User: How can an antibody grip a short helix that mixes positively charged arginines with small polar and nonpolar side chains? The target is an AlpA family phage regulatory protein from Hyphomicrobiaceae.

Target: MRLDNHPPSPPPAPPPFSDLQFLSMKEVCRLTGFSRTHIYRLERAGAFPRRRKLSLNKIGFLRSEVEAWVHSRPQPDLPTEDDA

Starting Fv: VH: DVQLQESGPSLVKPSQTLSLTCSVTGDSITSKGWSWIRKFPGNRLEYMGYVDEEGDTAYNPSLKSRISITRDTSKNQYYLDLNSVTTEDTATYYCANDDGDYWGQGTLVTVSA VL: DIVLTQSPATLSVTPGNSVSLSCRASQSVYRALHWYQQKSHESPRLLIKYAKKLQSGIPSRFSGSGSGTDFTLSINSVETEDFGMYFCQQLFLQHSTFGGGTKLEIK

The predicted pose of the binder on its target:
Amino acid sequence: MRLDNHPPSPPPAPPPFSDLQFLSMKEVCRLTGFSRTHIYRLERAGAFPRRRKLSLNKIGFLRSEVEAWVHSRPQPDLPTEDDA
Amino acid sequence: DVQLQESGPSLVKPSQTLSLTCSVTGDSITSKGWSWIRKFPGNRLEYMGYVDEEGDTAYNPSLKSRISITRDTSKNQYYLDLNSVTTEDTATYYCANDDGDYWGQGTLVTVSA
Amino acid sequence: DIVLTQSPATLSVTPGNSVSLSCRASQSVYRALHWYQQKSHESPRLLIKYAKKLQSGIPSRFSGSGSGTDFTLSINSVETEDFGMYFCQQLFLQHSTFGGGTKLEIK
Repeated sequence: MRLDNHPPSPPPAPPPFSDLQFLSMKEVCRLTGFSRTHIYRLERAGAFPRRRKLSLNKIGFLRSEVEAWVHSRPQPDLPTEDDA
Repeated sequence: DVQLQESGPSLVKPSQTLSLTCSVTGDSITSKGWSWIRKFPGNRLEYMGYVDEEGDTAYNPSLKSRISITRDTSKNQYYLDLNSVTTEDTATYYCANDDGDYWGQGTLVTVSA
Repeated sequence: DIVLTQSPATLSVTPGNSVSLSCRASQSVYRALHWYQQKSHESPRLLIKYAKKLQSGIPSRFSGSGSGTDFTLSINSVETEDFGMYFCQQLFLQHSTFGGGTKLEIK
């Protein structure tokens, strides 16, 4: 089994089981720089990986899909704003 | 029920700052993104920008040097400041949630000497 | 920026007939496209979210279709209260843009 890079720290609160392979909405927003509203909008539009049910009351985003999505973003052409 | 209401001056002189308030009732301003949109004479709509649930903003690039959108979570209000206005900024200004479900009634702002 | 081109600019129709309004995006917006109606002296009214999702309280004669760059709002059997302006909006970018609108008027 491969664990991700977020091992539990000394604090007593146990991590949810989803932290090993899945990202919360908060983590997705932090990694992408997009607001929750924008991530939700992209998801609803078919432009972002769909959230997954982890349990009856728990959802998350598959880390591998979000990372693939990030890597698939087009690189910009030559920058123009500094030449203005 | 979520309700939005714009308030502010109806007349602003060129070169001044246009300042508007949107009062939100029926929901917390931190639960959604909120935007400003304006409608020019001739029925053209322009998206101006928004403030998100965390207080971060994104602006229309054509306005980014002149626009500021802020909020006050204790008053459940968010604000538009548009600097250095000209007569071309004459429009009806709307506040709305960013997903488009709820709109204020709009307020006409005329920029005239 | 993403440019949305709506056509036709004006559409004259006899009530009872069906119409289709076009919105074309300058790049793919996937399904991140909303449709609004705006009548004189009113705020915009959201009709369709995400290209196809009819909003609560909107008559079933309205429907949306498309994805990517080509989108259509259809009105089956136009009624007199349907006359007014129709706008599309892309929400794919964090700052969105609107189309120039289509005026639906009585023939």

Advisor: It must compensate charged groups for the water they lose while fitting the surface between them. The structures and binding effects here are computed, and only experiments could confirm them. Numbering is sequential along each chain, with antibody residues marked heavy or light.

User: What do heavy E53Q and D99E do?

Advisor: Predicted binding is essentially unchanged. Heavy Q53 gives up hydrogen bonds to target T37, and heavy E99 trades a salt bridge with target R41 for contact with Y40. New hydrogen bonds elsewhere, to target R36 and R41, may compensate. The parent sequence, meaning the best so far, stays.

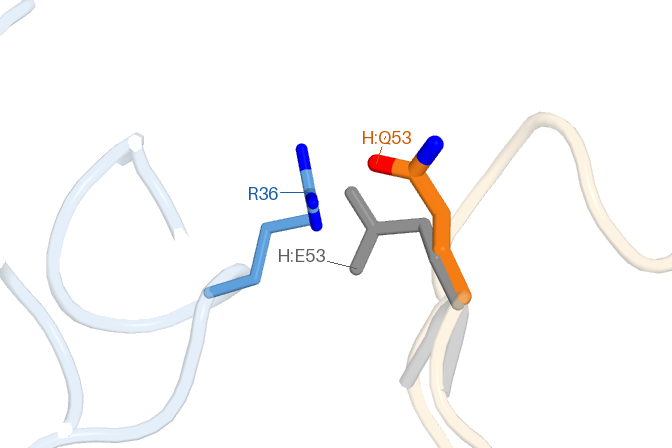
Heavy E53Q near target R36, with the old binder laid onto the new pose (old side chain gray, new orange, target blue). Each close-up shows one of several predicted models, with close polar atoms joined by dashes; the description keeps to bonds found in a majority of the models.

User: And heavy E53Q with light F92Y?

Advisor: The pair is predicted to be tolerated, but is not kept. Light Y92 touches target L42 and A47 as phenylalanine does. Heavy Q53 loses target T37 and heavy D99 loses its salt bridge, while heavy Y47 and Y50 gain contacts.

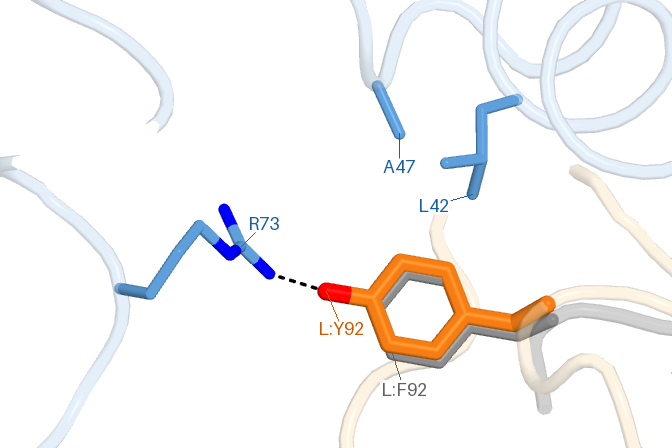
Light F92Y beside target L42, A47 and R73.

User: What about heavy E53F with light Y50E?

Advisor: This variant is predicted to bind more weakly. It removes a glutamate that hydrogen-bonds to target T37 and a ring lying against target R41, R44 and A45. Its placement is uncertain, so its new contacts are unknown.

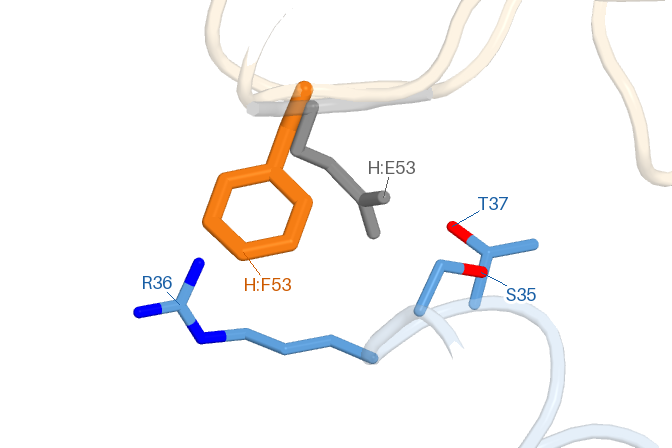
Heavy E53F near target S35, R36 and T37, with the variant laid onto the earlier pose.

User: Heavy D98Y with light Y50F?

Advisor: Predicted binding is reduced, and no reliable pose emerges. Tyrosine cannot reproduce heavy D98's salt bridge to target R41, a plausible cost, though light Y50 also loses its hydroxyl.

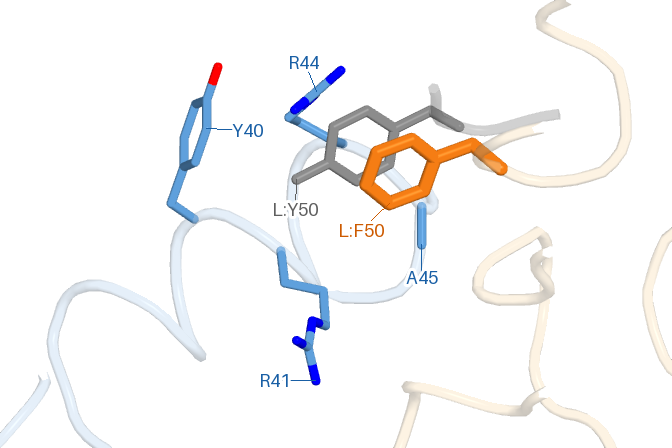
Light Y50F beside target Y40, R41, R44 and A45.

User: Suppose the replacements are heavy D98G and light Y50V?

Advisor: They are predicted to be damaging. The binding geometry is unresolved, but losing both the acid and the ring that meet target R41 may be responsible.

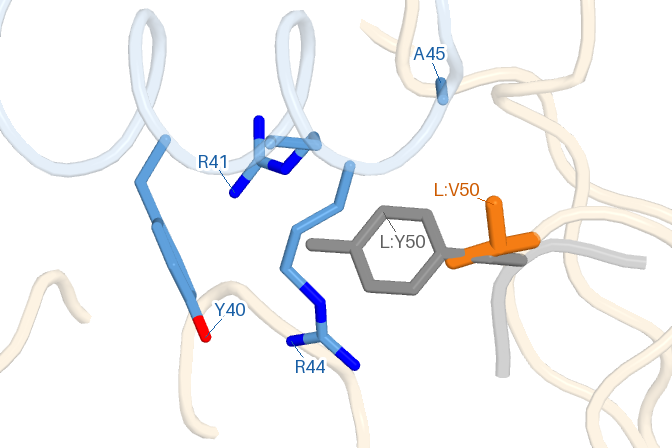
Light Y50V beside target Y40, R41, R44 and A45.

User: How about light Y50R and L91M?

Advisor: These are expected to reduce affinity, so the starting design remains the parent sequence. Both original residues rest against target R41. An added arginine might be repelled by target R41 and R44, although there is no dependable pose to check.

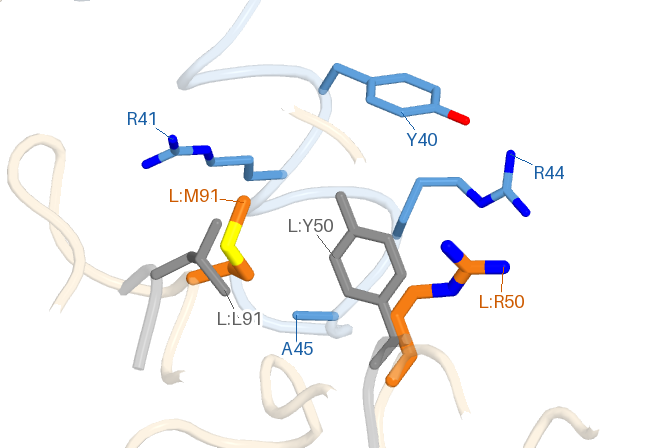
Light Y50R and L91M near target Y40, R41, R44 and A45.

User: What happens with heavy E54D, heavy D99E and light K53E?

Advisor: Predicted binding is improved, and this becomes the parent sequence. Heavy D54 forms a salt bridge to target R36, where glutamate has no steady contact. Light E53 turns a like-charge encounter with target R44 into another salt bridge. Heavy E99 leaves target R41 for Y40. Better charge pairing is a likely explanation, but no replacement is isolated.

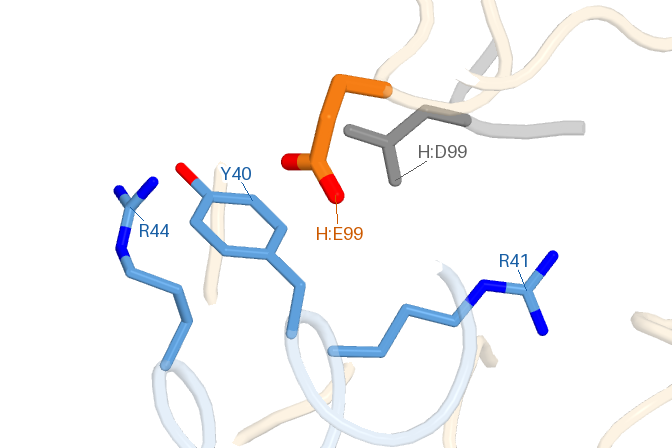
Heavy D99E among target Y40, R41 and R44.

User: What do heavy E53Q and light F92Y do on this background?

Advisor: Here the variant is predicted to bind more tightly, and both replacements carry forward. Heavy Q53 stays against target R36 but drops a hydrogen bond to T37. Light Y92 preserves the backbone hydrogen bond to target H38 and the contacts with L42 and A47. These contacts do not explain the gain.

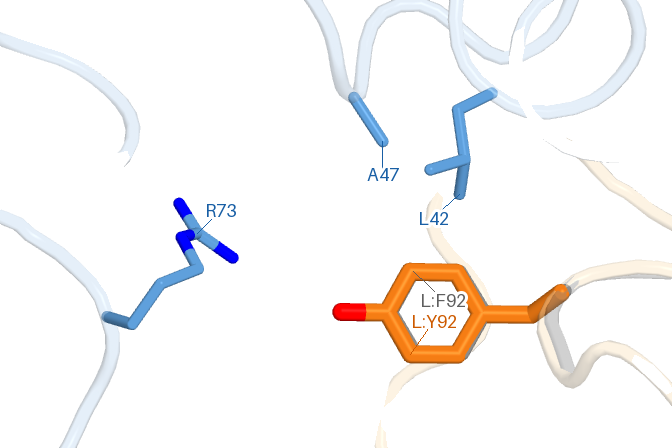
Light F92Y with target L42, A47 and R73.

User: And heavy Y50F with light Y50F and Y92R?

Advisor: Predicted binding is greatly reduced. Light R92 keeps its backbone hydrogen bond but loses the ring's contact with target L42 and A47. Heavy F50 lacks the hydroxyl that bonds to target S35 and also loses R41. Light F50 retains its contacts, which suggests that the other replacements cost more.

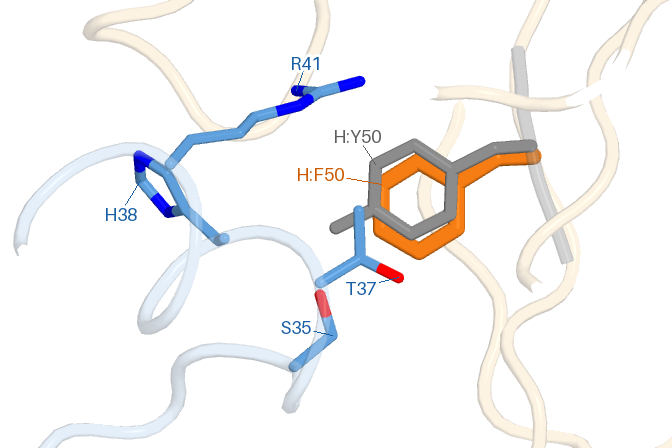
Heavy Y50F near target S35, T37, H38 and R41.

User: Light Y92T with L93I?

Advisor: This variant is far inferior by the score and cannot be placed reliably. Threonine may be too small to cover target L42 and A47, while isoleucine's branching could disturb light L93's backbone hydrogen bond to target R41.

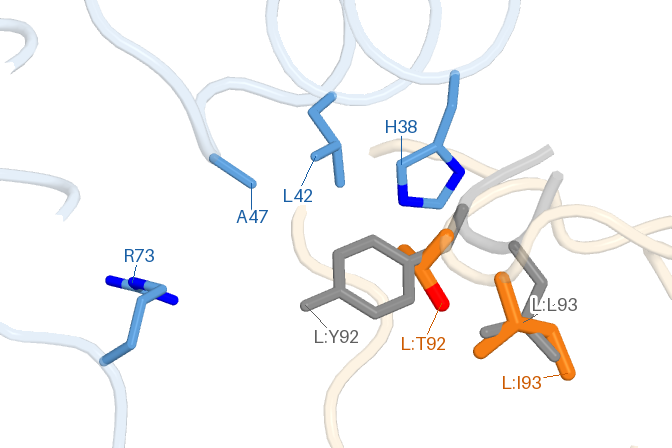
Light Y92T and L93I near target H38, L42, A47 and R73.

User: What about light R31K and A32G?

Advisor: Predicted binding is about the same, and the parent sequence stays. Light K31 keeps the backbone-to-backbone hydrogen bond with target A45, which light residue 32 only grazes either way. Light Y50 loses some contact, while heavy E99 gains a hydrogen bond to target Y40.

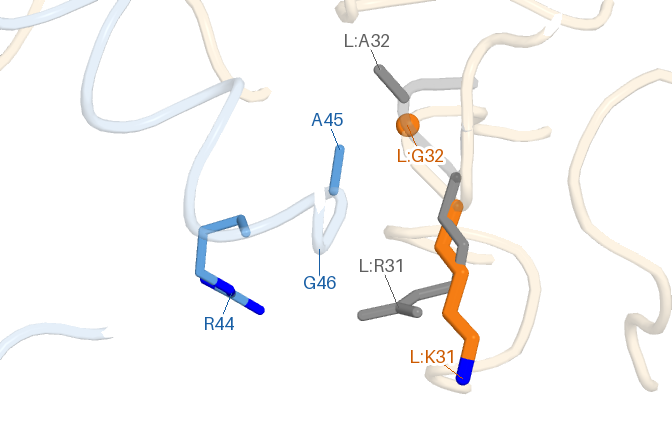
Light R31K and A32G beside target R44, A45 and G46.

User: Heavy D54N with light V29P and Y50F?

Advisor: Together they are expected to reduce affinity sharply. Neutral asparagine cannot keep the salt bridge to target R36, proline may reshape a loop that skims target A45, and light Y50 loses its hydroxyl. Without a trustworthy pose, the cause remains open.

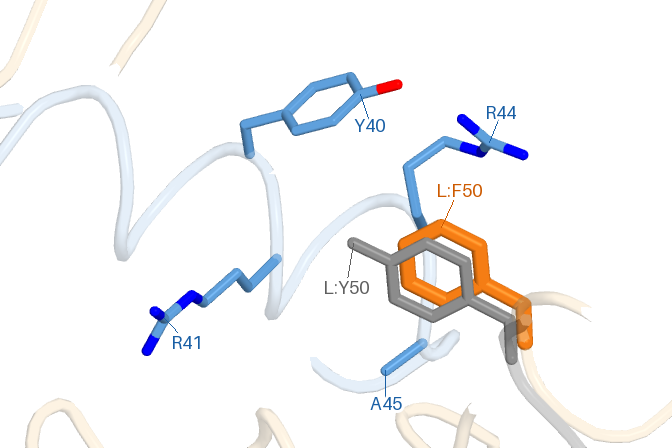
Light Y50F with target Y40, R41, R44 and A45.

User: And heavy D54H with light R31N and A32Y?

Advisor: The variant is predicted to bind much more weakly. Target R36 again loses its acidic partner, and tyrosine may crowd the backbone contact between light residue 31 and target A45. Both explanations are tentative because the pose is uncertain.

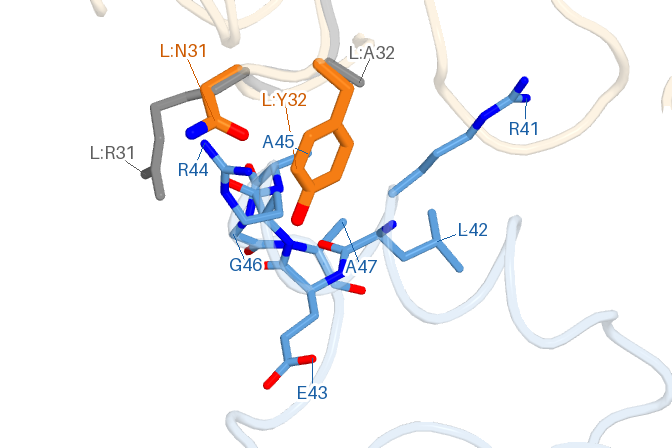
Light A32Y and R31N along target R41 to A47, with the variant laid onto the earlier pose.

User: What do heavy G33A and light Q94D do?

Advisor: They are expected to enhance affinity, and both enter the parent sequence. Alanine's methyl group rests against target T37, which glycine hardly reaches, and heavy D52 gains a hydrogen bond there. Light D94 keeps glutamine's contact with target H38 and its backbone hydrogen bond to R41. Closer fit and added negative charge could each contribute.

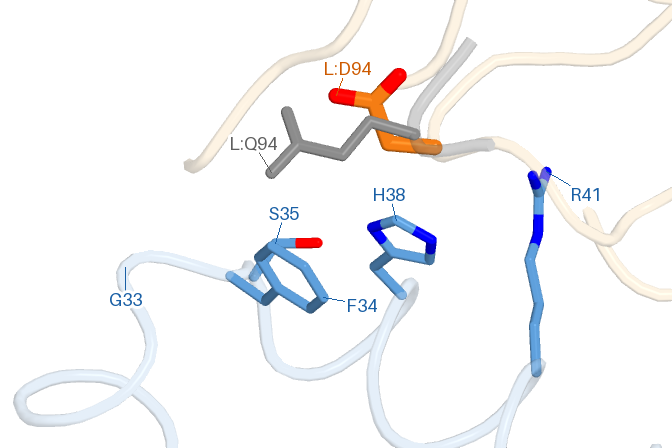
Light Q94D near target F34, S35, H38 and R41.

User: How about heavy D52E with light R31N?

Advisor: The pair is predicted to be severely damaging. Heavy E52 still hydrogen-bonds to target T37 and now reaches R36, while light N31 holds target A45 as before. However, heavy D54, heavy D56 and light H95 lose contacts. The longer acid may displace its neighbors, though that hardly explains so large a drop.

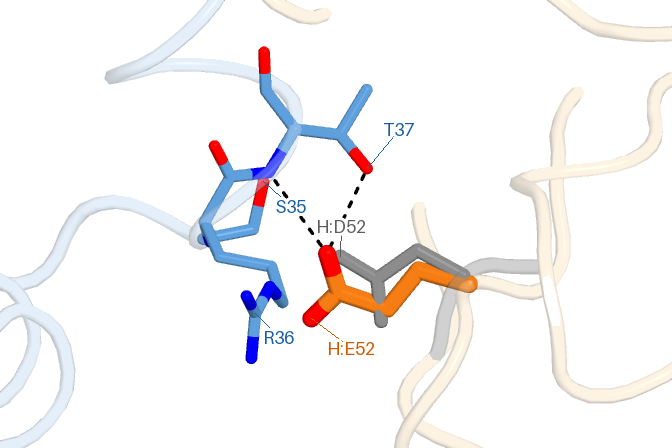
Heavy D52E beside target S35, R36 and T37.

User: And heavy Y50L with Q53E?

Advisor: Predicted binding is much reduced. Leucine loses the hydrogen bond to target S35 and only brushes T37 and R41. Heavy E53 swaps contact with target R36 for a hydrogen bond to T37, but heavy D52 loses its hold on that threonine. The missing ring may undermine this whole patch.

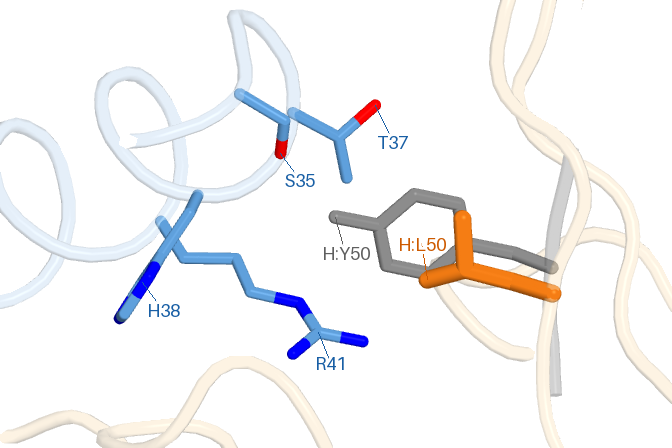
Heavy Y50L near target S35, T37, H38 and R41.

User: Which design is best overall?

Advisor: The one carrying heavy G33A, E53Q, E54D and D99E with light K53E, F92Y and Q94D. It is far superior to the start by the score, with moderate confidence in its modelled interface.

Final Fv: VH: DVQLQESGPSLVKPSQTLSLTCSVTGDSITSKAWSWIRKFPGNRLEYMGYVDQDGDTAYNPSLKSRISITRDTSKNQYYLDLNSVTTEDTATYYCANDEGDYWGQGTLVTVSA VL: DIVLTQSPATLSVTPGNSVSLSCRASQSVYRALHWYQQKSHESPRLLIKYAKELQSGIPSRFSGSGSGTDFTLSINSVETEDFGMYFCQQLYLDHSTFGGGTKLEIK

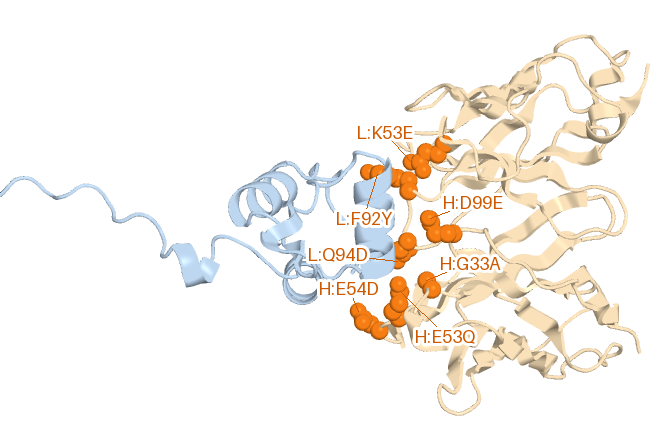
The final complex, with the target pale blue, the binder pale orange and side chains that differ from the start as orange spheres.

User: What does this target want from a binder?

Advisor: The predictions favor acids facing its arginines: heavy D54 for target R36, heavy D98 for target R41, and heavy E99 and light E53 for target R44. Heavy Y47 and the backbone of light residues 93 to 95 also hydrogen-bond to target R41.

They favor an aromatic ring at light 92 against target L42, and tyrosine at light 50 against target R44. Around target S35 and T37, the preferred combination is heavy Y50's ring and hydroxyl, small heavy A33 and short, acidic heavy D52.

They argue against removing those rings, neutralizing heavy D54 or D98, lengthening heavy D52, or placing positive charge at light 50 or 53. Light 31 accepts lysine, whereas both variants with asparagine there fare much worse. Because every variant combines replacements, each single-position preference remains an inference.